The target was a DUF2171 domain-containing protein from a Nitrososphaerota archaeon.

Target sequence: MNHISHEQYHKLGPNPKKEARGINDYDLGEVHEVEPDIVVTKKGVLDKGKFYLPKSLVNRFDGDKVLFSISKEDAEFYRKD

Starting antibody Fv, numbered sequentially along each chain: VH: QVQLLESGAVLARPGTSVKISCKASGFTFTSSIIHWVKQRPGQGLEWIGGNLISIDLSMYDPKFQGRVTITADTSTSTVFMELSSLRSEDTAVYYCARLSIVSASYWGQGTLVTVSS VL: DIQMTQSPSSLSASVGDRVTITCKASQDIYPGVSWYQQKPEKAPKSLIYYTDNLEDGVPSRFSGSGSGTDYTLTISSLQPEDFATYYCLQFDFLSATFGGGTKVEIK

This is the structural model for those sequences.
């Protein structure tokens, strides 16, 4: 089981930006904003959509990546353009 | 200081609707997830649904789908739950809560809804 | 849909006893469970988040553990104020589920 401590959530800050990835390395973009219950991610400037992901979906941190336990299909429920 | 303040007790007749409110303070409302939880007298906690405020995504337990509507008003930092077609088994205390698996959870004081003919 | 089976549904214990409460999920869950204590006519109180992290102000006699489908709450030495009903909670990405509760009564 992956255990993420309270201290590890401080590493989600936008500086330096973390890459966000889902199951099977699905590209969720980069961490844009970290809020109390939610991590907001964004795919580049050309794609205006953002993912508003509950923090409970964070699986682990892996170097400069944040890995979310979410599939491509399910991530669309949390997307807002 | 986190606070979730619910509206007052309601006495309702079967077949009508009730709408109860939950006013939030002491945390960033627009980036929160607010849940509603039912508890019948002498019974356990039952999740009704929730709202992810930032994108207005409502989520419902299948048992309540079609009878419950959860909405939010960001201008007043308030979440509402409306339950329609009331039945006697809807007599319960209804909690709003900011529930979390990754950090602390906070609960409203509960709203008693009594459905009687 | 994930079912959470909490056991036992009730138990009787004496002050000083070690108490273990379990929640079993119908399939693997992530990231785990949170645990709540509720006394009569009161709102629930948060005890543990993320399976084994104690909330601030919660006595160290409370502990949580588990992974996959099996999660436990342990009270190492039961105190008079611990007689209450305990609930686990898990989140799925579009829903959440409480365990059925465990009432801890004085023997």
């Amino acid at each position: 089981m992956n255990h993420i401590s309270h201290e590890q959530y401080h590493k989600l800050g936008p500086n330096p930006k973390k890459e966000a990835r889902g199951i099977n390395d699905y590209d969720l973009g980069e961490v844009h904003e970290v809020e109390p219950d939610i991590v907001v991610t964004k795919k580049g400037v050309l794609d205006k959509g953002k993912f508003y992901l509950p923090k409970s979906l964070v699986n682990r941190f892996d170097g400069d990546k944040v890995l979310f336990s979410i599939s491509k299909e399910d991530a669309e429920f949390y997307r807002k353009d | 200081q986190v606070q979730l303040l619910e509206s007052g007790a309601v006495l309702a007749r079967p077949g009508t609707s009730v709408k109860i409110s939950c006013k939030a303070s002491g945390f960033t409302f627009t980036s929160s997830i607010i849940h509603w939880v039912k508890q019948r007298p002498g019974q356990g906690l039952e999740w009704i649904g929730g709202n992810l405020i930032s994108i207005d995504l409502s989520m419902y337990d299948p048992k309540f789908q079609g009878r419950v509507t959860i909405t939010a008003d960001t201008s007043t930092s308030t979440v509402f739950m409306e339950l329609s077609s009331l039945r006697s088994e809807d007599t319960a205390v209804y909690y709003c809560a900011r529930l979390s698996i990754v950090s602390a959870s906070y609960w409203g004081q509960g709203t008693l809804v009594t459905v009687s003919s | 849909d994930i079912q959470m089976t909490q056991s036992p549904s009730s138990l009787s214990a004496s002050v000083g006893d070690r108490v273990t409460i379990t929640c079993k999920a119908s399939q693997d869950i992530y990231p785990g469970v949170s645990w709540y204590q509720q006394k009569p006519e009161k709102a629930p109180k948060s005890l543990i988040y993320y399976t084994d992290n104690l909330e601030d102000g919660v006595p160290s006699r409370f502990s949580g553990s588990g992974s996959g489908t099996d999660y436990t709450l342990t009270i190492s030495s039961l105190q008079p104020e611990d007689f209450a009903t305990y609930y686990c909670l898990q989140f799925d990405f579009l829903s959440a589920t409480f365990g059925g509760g465990t009432k801890v009564e004085i023997k």

All structures and binding changes described here were computed, not measured.

The first variant, heavy L57Y + light L94F, was predicted to bind more weakly than the starting design, which remained the baseline. Both leucines had rested against target Tyr78. Larger aromatic rings may have crowded that spot, but the variant could not be placed reliably on the target, and neither change could be singled out.

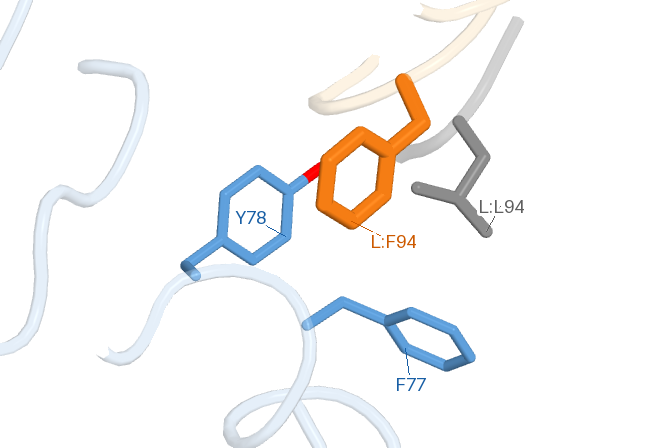
Light L94F laid onto the earlier design's pose by target Phe77 and Tyr78, with the old side chain gray, the new one orange and target residues blue. Only one of the repeated predictions is pictured each time, with dashes for its possible hydrogen bonds; a bond that most other predictions lack is treated as absent in the text.

Compared with the baseline, heavy S31G + light L94R showed a large gain in predicted affinity. In CDR-H1, Ser31 had hydrogen-bonded to target Glu35; Gly31 instead made a backbone-to-backbone hydrogen bond with target Asp37. In CDR-L3, Arg94 lay against target Phe77, where Leu94 had met Tyr78. Heavy Leu52, heavy Met59 and light Tyr50 also picked up target Tyr52, Phe77 and His6, respectively, suggesting a better fit across the site. The credit could not be divided, and both changes were carried forward.

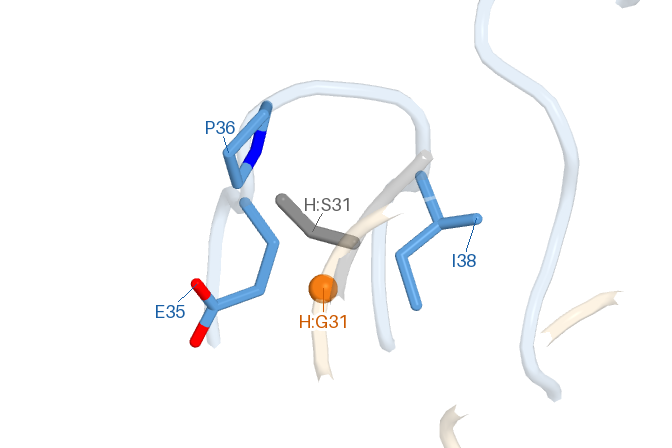
Heavy S31G near target Glu35, Pro36 and Ile38.

The heavy T28S + light F93V variant was expected to bind more tightly, and it became the baseline. Heavy Ser28 touched target Pro36 as threonine had. Light Val93 gave up the phenylalanine's packing against target Phe77 and Tyr78, but kept Ile70, Asp74 and the backbone hydrogen bond to Tyr78. A smaller side chain may have let the loop settle more comfortably, although the contacts did not clearly explain the gain.

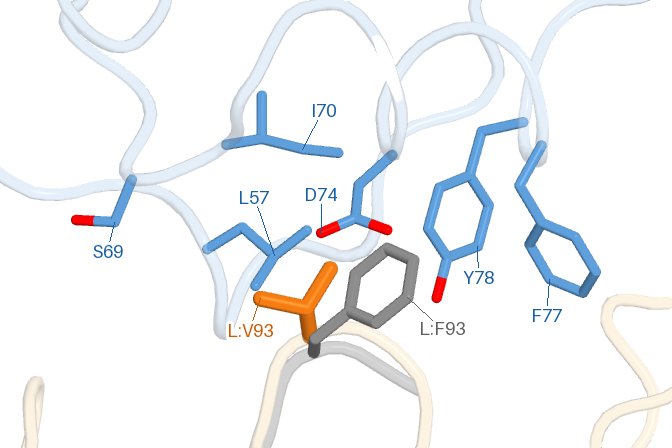
Light F93V among target Leu57, Ile70, Asp74, Phe77 and Tyr78.

For light Y30T + light Y49N, predicted affinity held steady, and neither change was kept. Light Tyr30 had covered target Asn2, Ile4, Val58 and Asn59; threonine instead touched target His3 and hydrogen-bonded to Ser69. Light Asn49, in the framework, only grazed target His6, to which the tyrosine had hydrogen-bonded. These rings apparently contributed less than their contacts suggested.

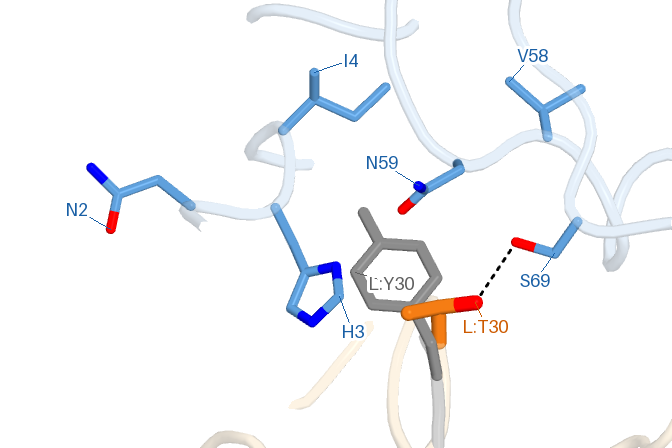
Light Y30T near target Asn2, Ile4, Val58, Asn59 and Ser69.

Heavy G31D + heavy L52R was computed to be strongly destabilizing for binding and was dropped. Heavy Gly31 had bonded to the backbone of target Asp37, while heavy Leu52 had sat among target Ile38, Tyr52, Pro54 and Tyr78. The variant gave no dependable structure of the complex. An aspartate beside acidic residues and an arginine in a hydrophobic patch were both plausible causes.

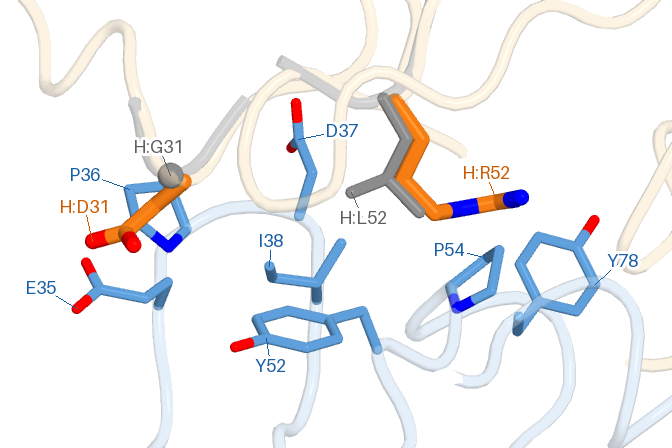
Heavy L52R and heavy G31D laid onto the earlier design's pose by target Glu35, Asp37, Ile38, Tyr52 and Tyr78.

Computed binding was essentially unaltered for heavy S54T + light V93A, so the baseline stayed. Heavy Thr54 kept the serine's contact with target Tyr52 and added a hydrogen bond to Glu35. Light Ala93 lost target Ile70 but retained Asp74 and the backbone bond to Tyr78, which needs no particular side chain. Small gains and losses may have cancelled.

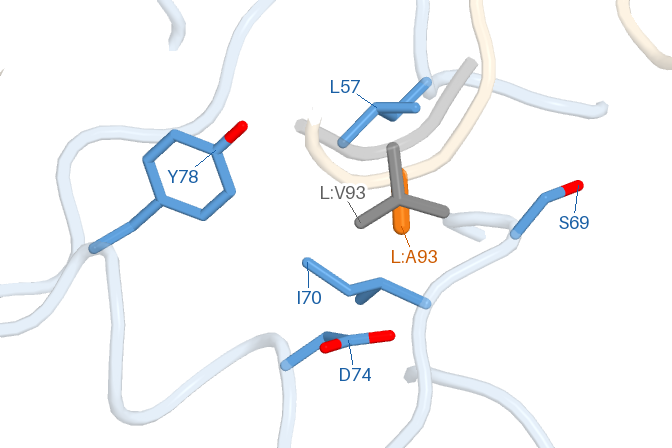
Light V93A near target Ile70, Asp74 and Tyr78.

Relative to the baseline, light F91E showed no real change in predicted affinity and was not retained. Glutamate hydrogen-bonded to target Ser56, which the phenylalanine had simply leaned against. A polar partner suits a serine, but the cost of stripping water from a carboxylate may have offset the bond.

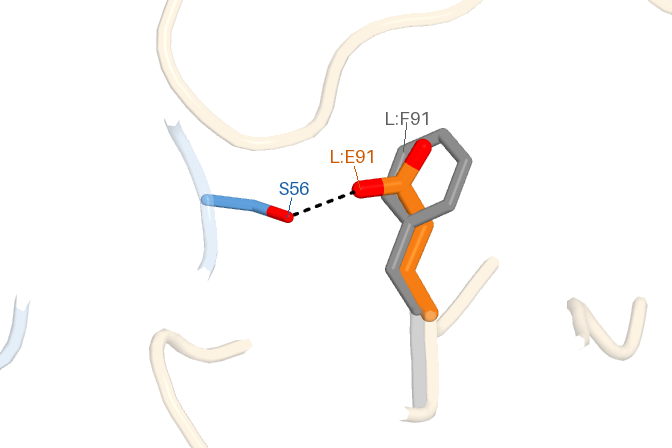
Light F91E beside target Ser56.

The light Y30K + light Y50P variant was expected to bind about as tightly as the baseline, and was set aside. Of light Tyr30's partners, lysine kept only target Asn59. Light Tyr50 had contacted target His3, Ile4 and Tyr9 and hydrogen-bonded to the Ile4 backbone, whereas proline merely brushed Ile4. Losing so much without penalty suggested that the target's N-terminal segment supplied little of the affinity.

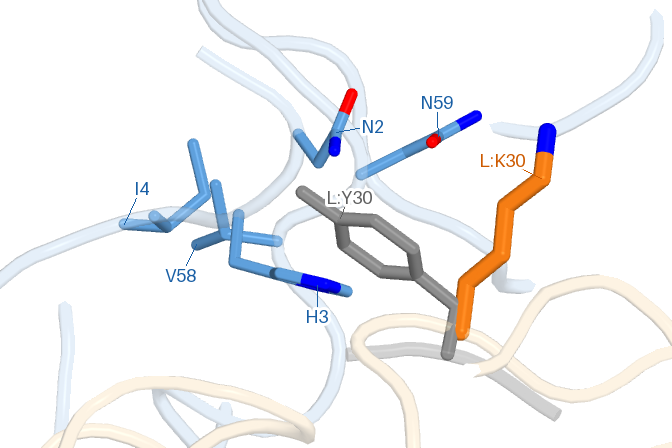
Light Y30K near target Asn2, Ile4, Val58 and Asn59.

With light N53D, predicted affinity stayed level, and the asparagine was kept. It had scarcely reached target His6, while aspartate lay against the ring and hydrogen-bonded to it. Carboxylates pair well with histidine, but this bond, probably near the rim where water competes, brought no evident benefit.

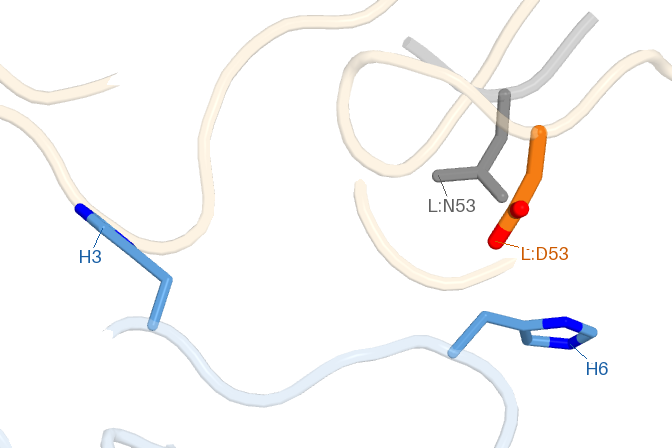
Light N53D near target His3 and His6.

Heavy I101P, in CDR-H3, was computed to be neutral for binding and was not adopted. Proline met target Ser56 just as isoleucine had, while light Arg94 lost touch with target Tyr78. A modest nonpolar surface seemed sufficient here, and restricting the backbone offered no apparent advantage.

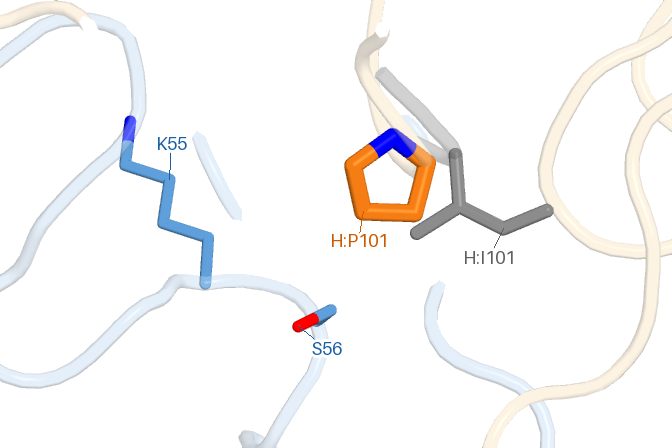
Heavy I101P beside target Lys55 and Ser56.

The calculation for light Y30P gave much the same binding, leaving the baseline in place. The tyrosine's hydrogen bonds to the backbone of target Asn2 and Asn59 disappeared, and proline made only glancing contact with target His3, Ser56, Asn59 and Ser69. Made alone, this change was the clearest evidence that the ring in CDR-L1 was dispensable.

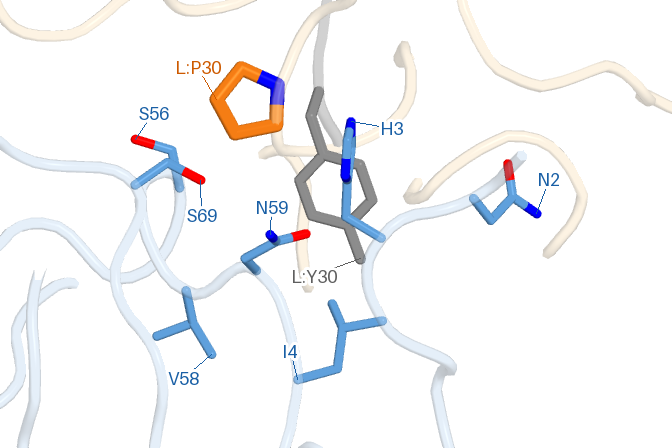
Light Y30P near target His3, Ser56, Asn59 and Ser69.

Against the baseline, heavy L52I showed neither gain nor loss in predicted affinity, so leucine stayed. Isoleucine still met target Ile38, Pro54 and Tyr78, though it lost Tyr52. This hydrophobic patch appeared to accept either shape of aliphatic side chain.

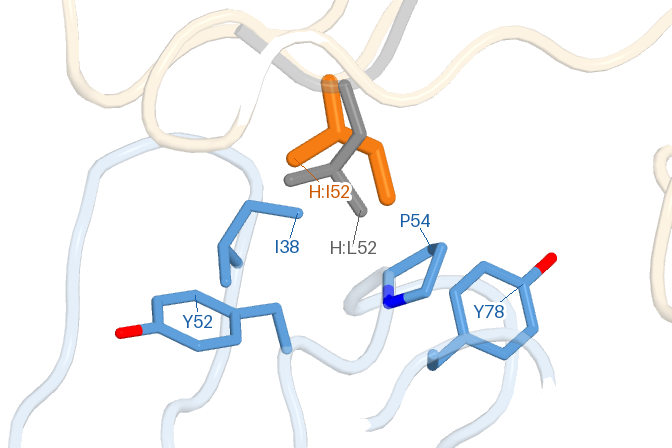
Heavy L52I among target Ile38, Tyr52, Pro54 and Tyr78.

Heavy L52V + light Y49W was expected to bind about as well as the baseline, and was not carried forward. The shorter heavy Val52 reached only target Tyr78. Light Trp49 lay against target His6 without the tyrosine's hydrogen bond. Unless the changes compensated for each other, the patch did not need to be completely filled.

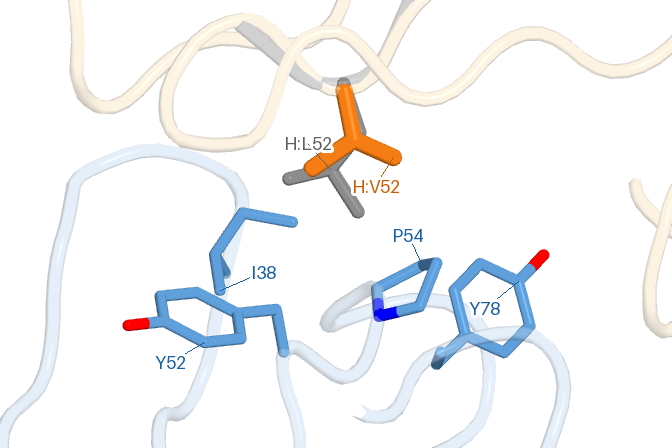
Heavy L52V near target Ile38, Tyr52, Pro54 and Tyr78.

For heavy S54K, predicted affinity improved, and the variant became the baseline. In CDR-H2, serine had touched only target Tyr52. Lysine lay along target Ile38 and Tyr52 and formed salt bridges with Glu33 and Glu35. Its hydrocarbon stem suited the nonpolar surface and its charged tip the acidic residues. Since the variant with threonine here had reached Glu35 without a gain, charge and length probably made the difference.

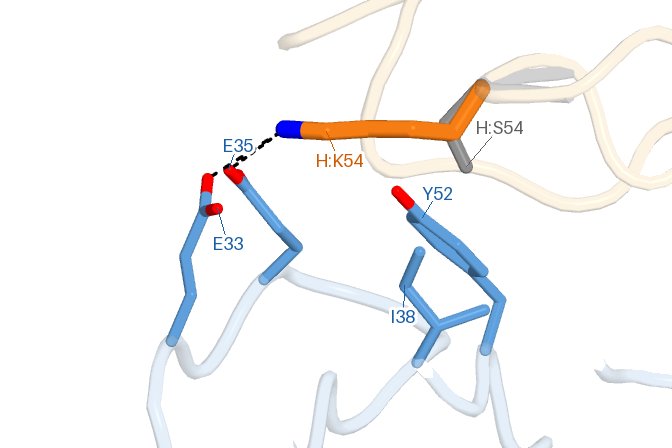
Heavy S54K with target Glu33, Glu35, Ile38 and Tyr52.

Heavy G31N came out neutral for predicted binding, and glycine was retained. Asparagine preserved the backbone bond with target Asp37 and added a hydrogen bond to Glu35, but heavy Lys54 lost its salt bridge to that glutamate. The two side chains seemed to compete for the same partner. Glycine itself was evidently not required for the backbone bond.

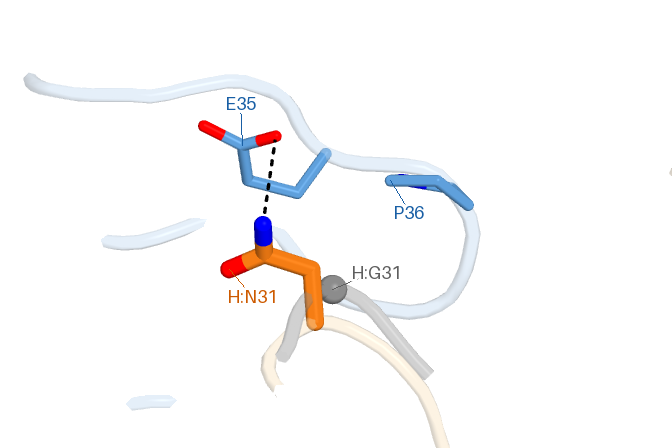
Heavy G31N near target Glu35 and Pro36.

The best design carried heavy T28S + heavy S31G + heavy S54K + light F93V + light L94R. It was predicted to bind far more tightly than the starting design, with a confidently modelled interface.

Final sequence: VH: QVQLLESGAVLARPGTSVKISCKASGFSFTGSIIHWVKQRPGQGLEWIGGNLIKIDLSMYDPKFQGRVTITADTSTSTVFMELSSLRSEDTAVYYCARLSIVSASYWGQGTLVTVSS VL: DIQMTQSPSSLSASVGDRVTITCKASQDIYPGVSWYQQKPEKAPKSLIYYTDNLEDGVPSRFSGSGSGTDYTLTISSLQPEDFATYYCLQFDVRSATFGGGTKVEIK

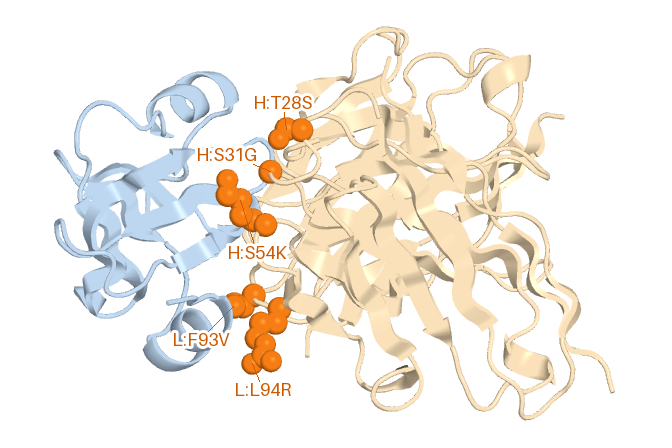
The whole final complex, with the target pale blue, the binder pale orange and side chains that differ from the start as orange spheres.

The predictions favored a binder that matched the target's acidic stretch and the hydrophobic surface beside it. They favored lysine at heavy 54 for target Glu33 and Glu35, the only gain traced to a single change. At heavy 31, glycine or asparagine allowed a backbone bond to target Asp37, which heavy Ile33 and heavy Arg98 also held, though neither was varied. Target Ile38, Tyr52 and Tyr78 suited an aliphatic residue at heavy 52, with heavy Leu57 and Met59 covering target Phe77 and Tyr78. Alongside, the preferred CDR-L3 had a small residue at light 93 and arginine at light 94, which in the final model lay against those two rings and formed a salt bridge with target Asp74.

The predictions disfavored aromatic rings at heavy 57 and light 94 together, and aspartate at heavy 31 combined with arginine at heavy 52. They were largely indifferent to the replacements tried at light 30, 49, 50, 53 and 91 and heavy 101, where extra hydrogen bonds to target His6 or Ser56 brought no computed gain.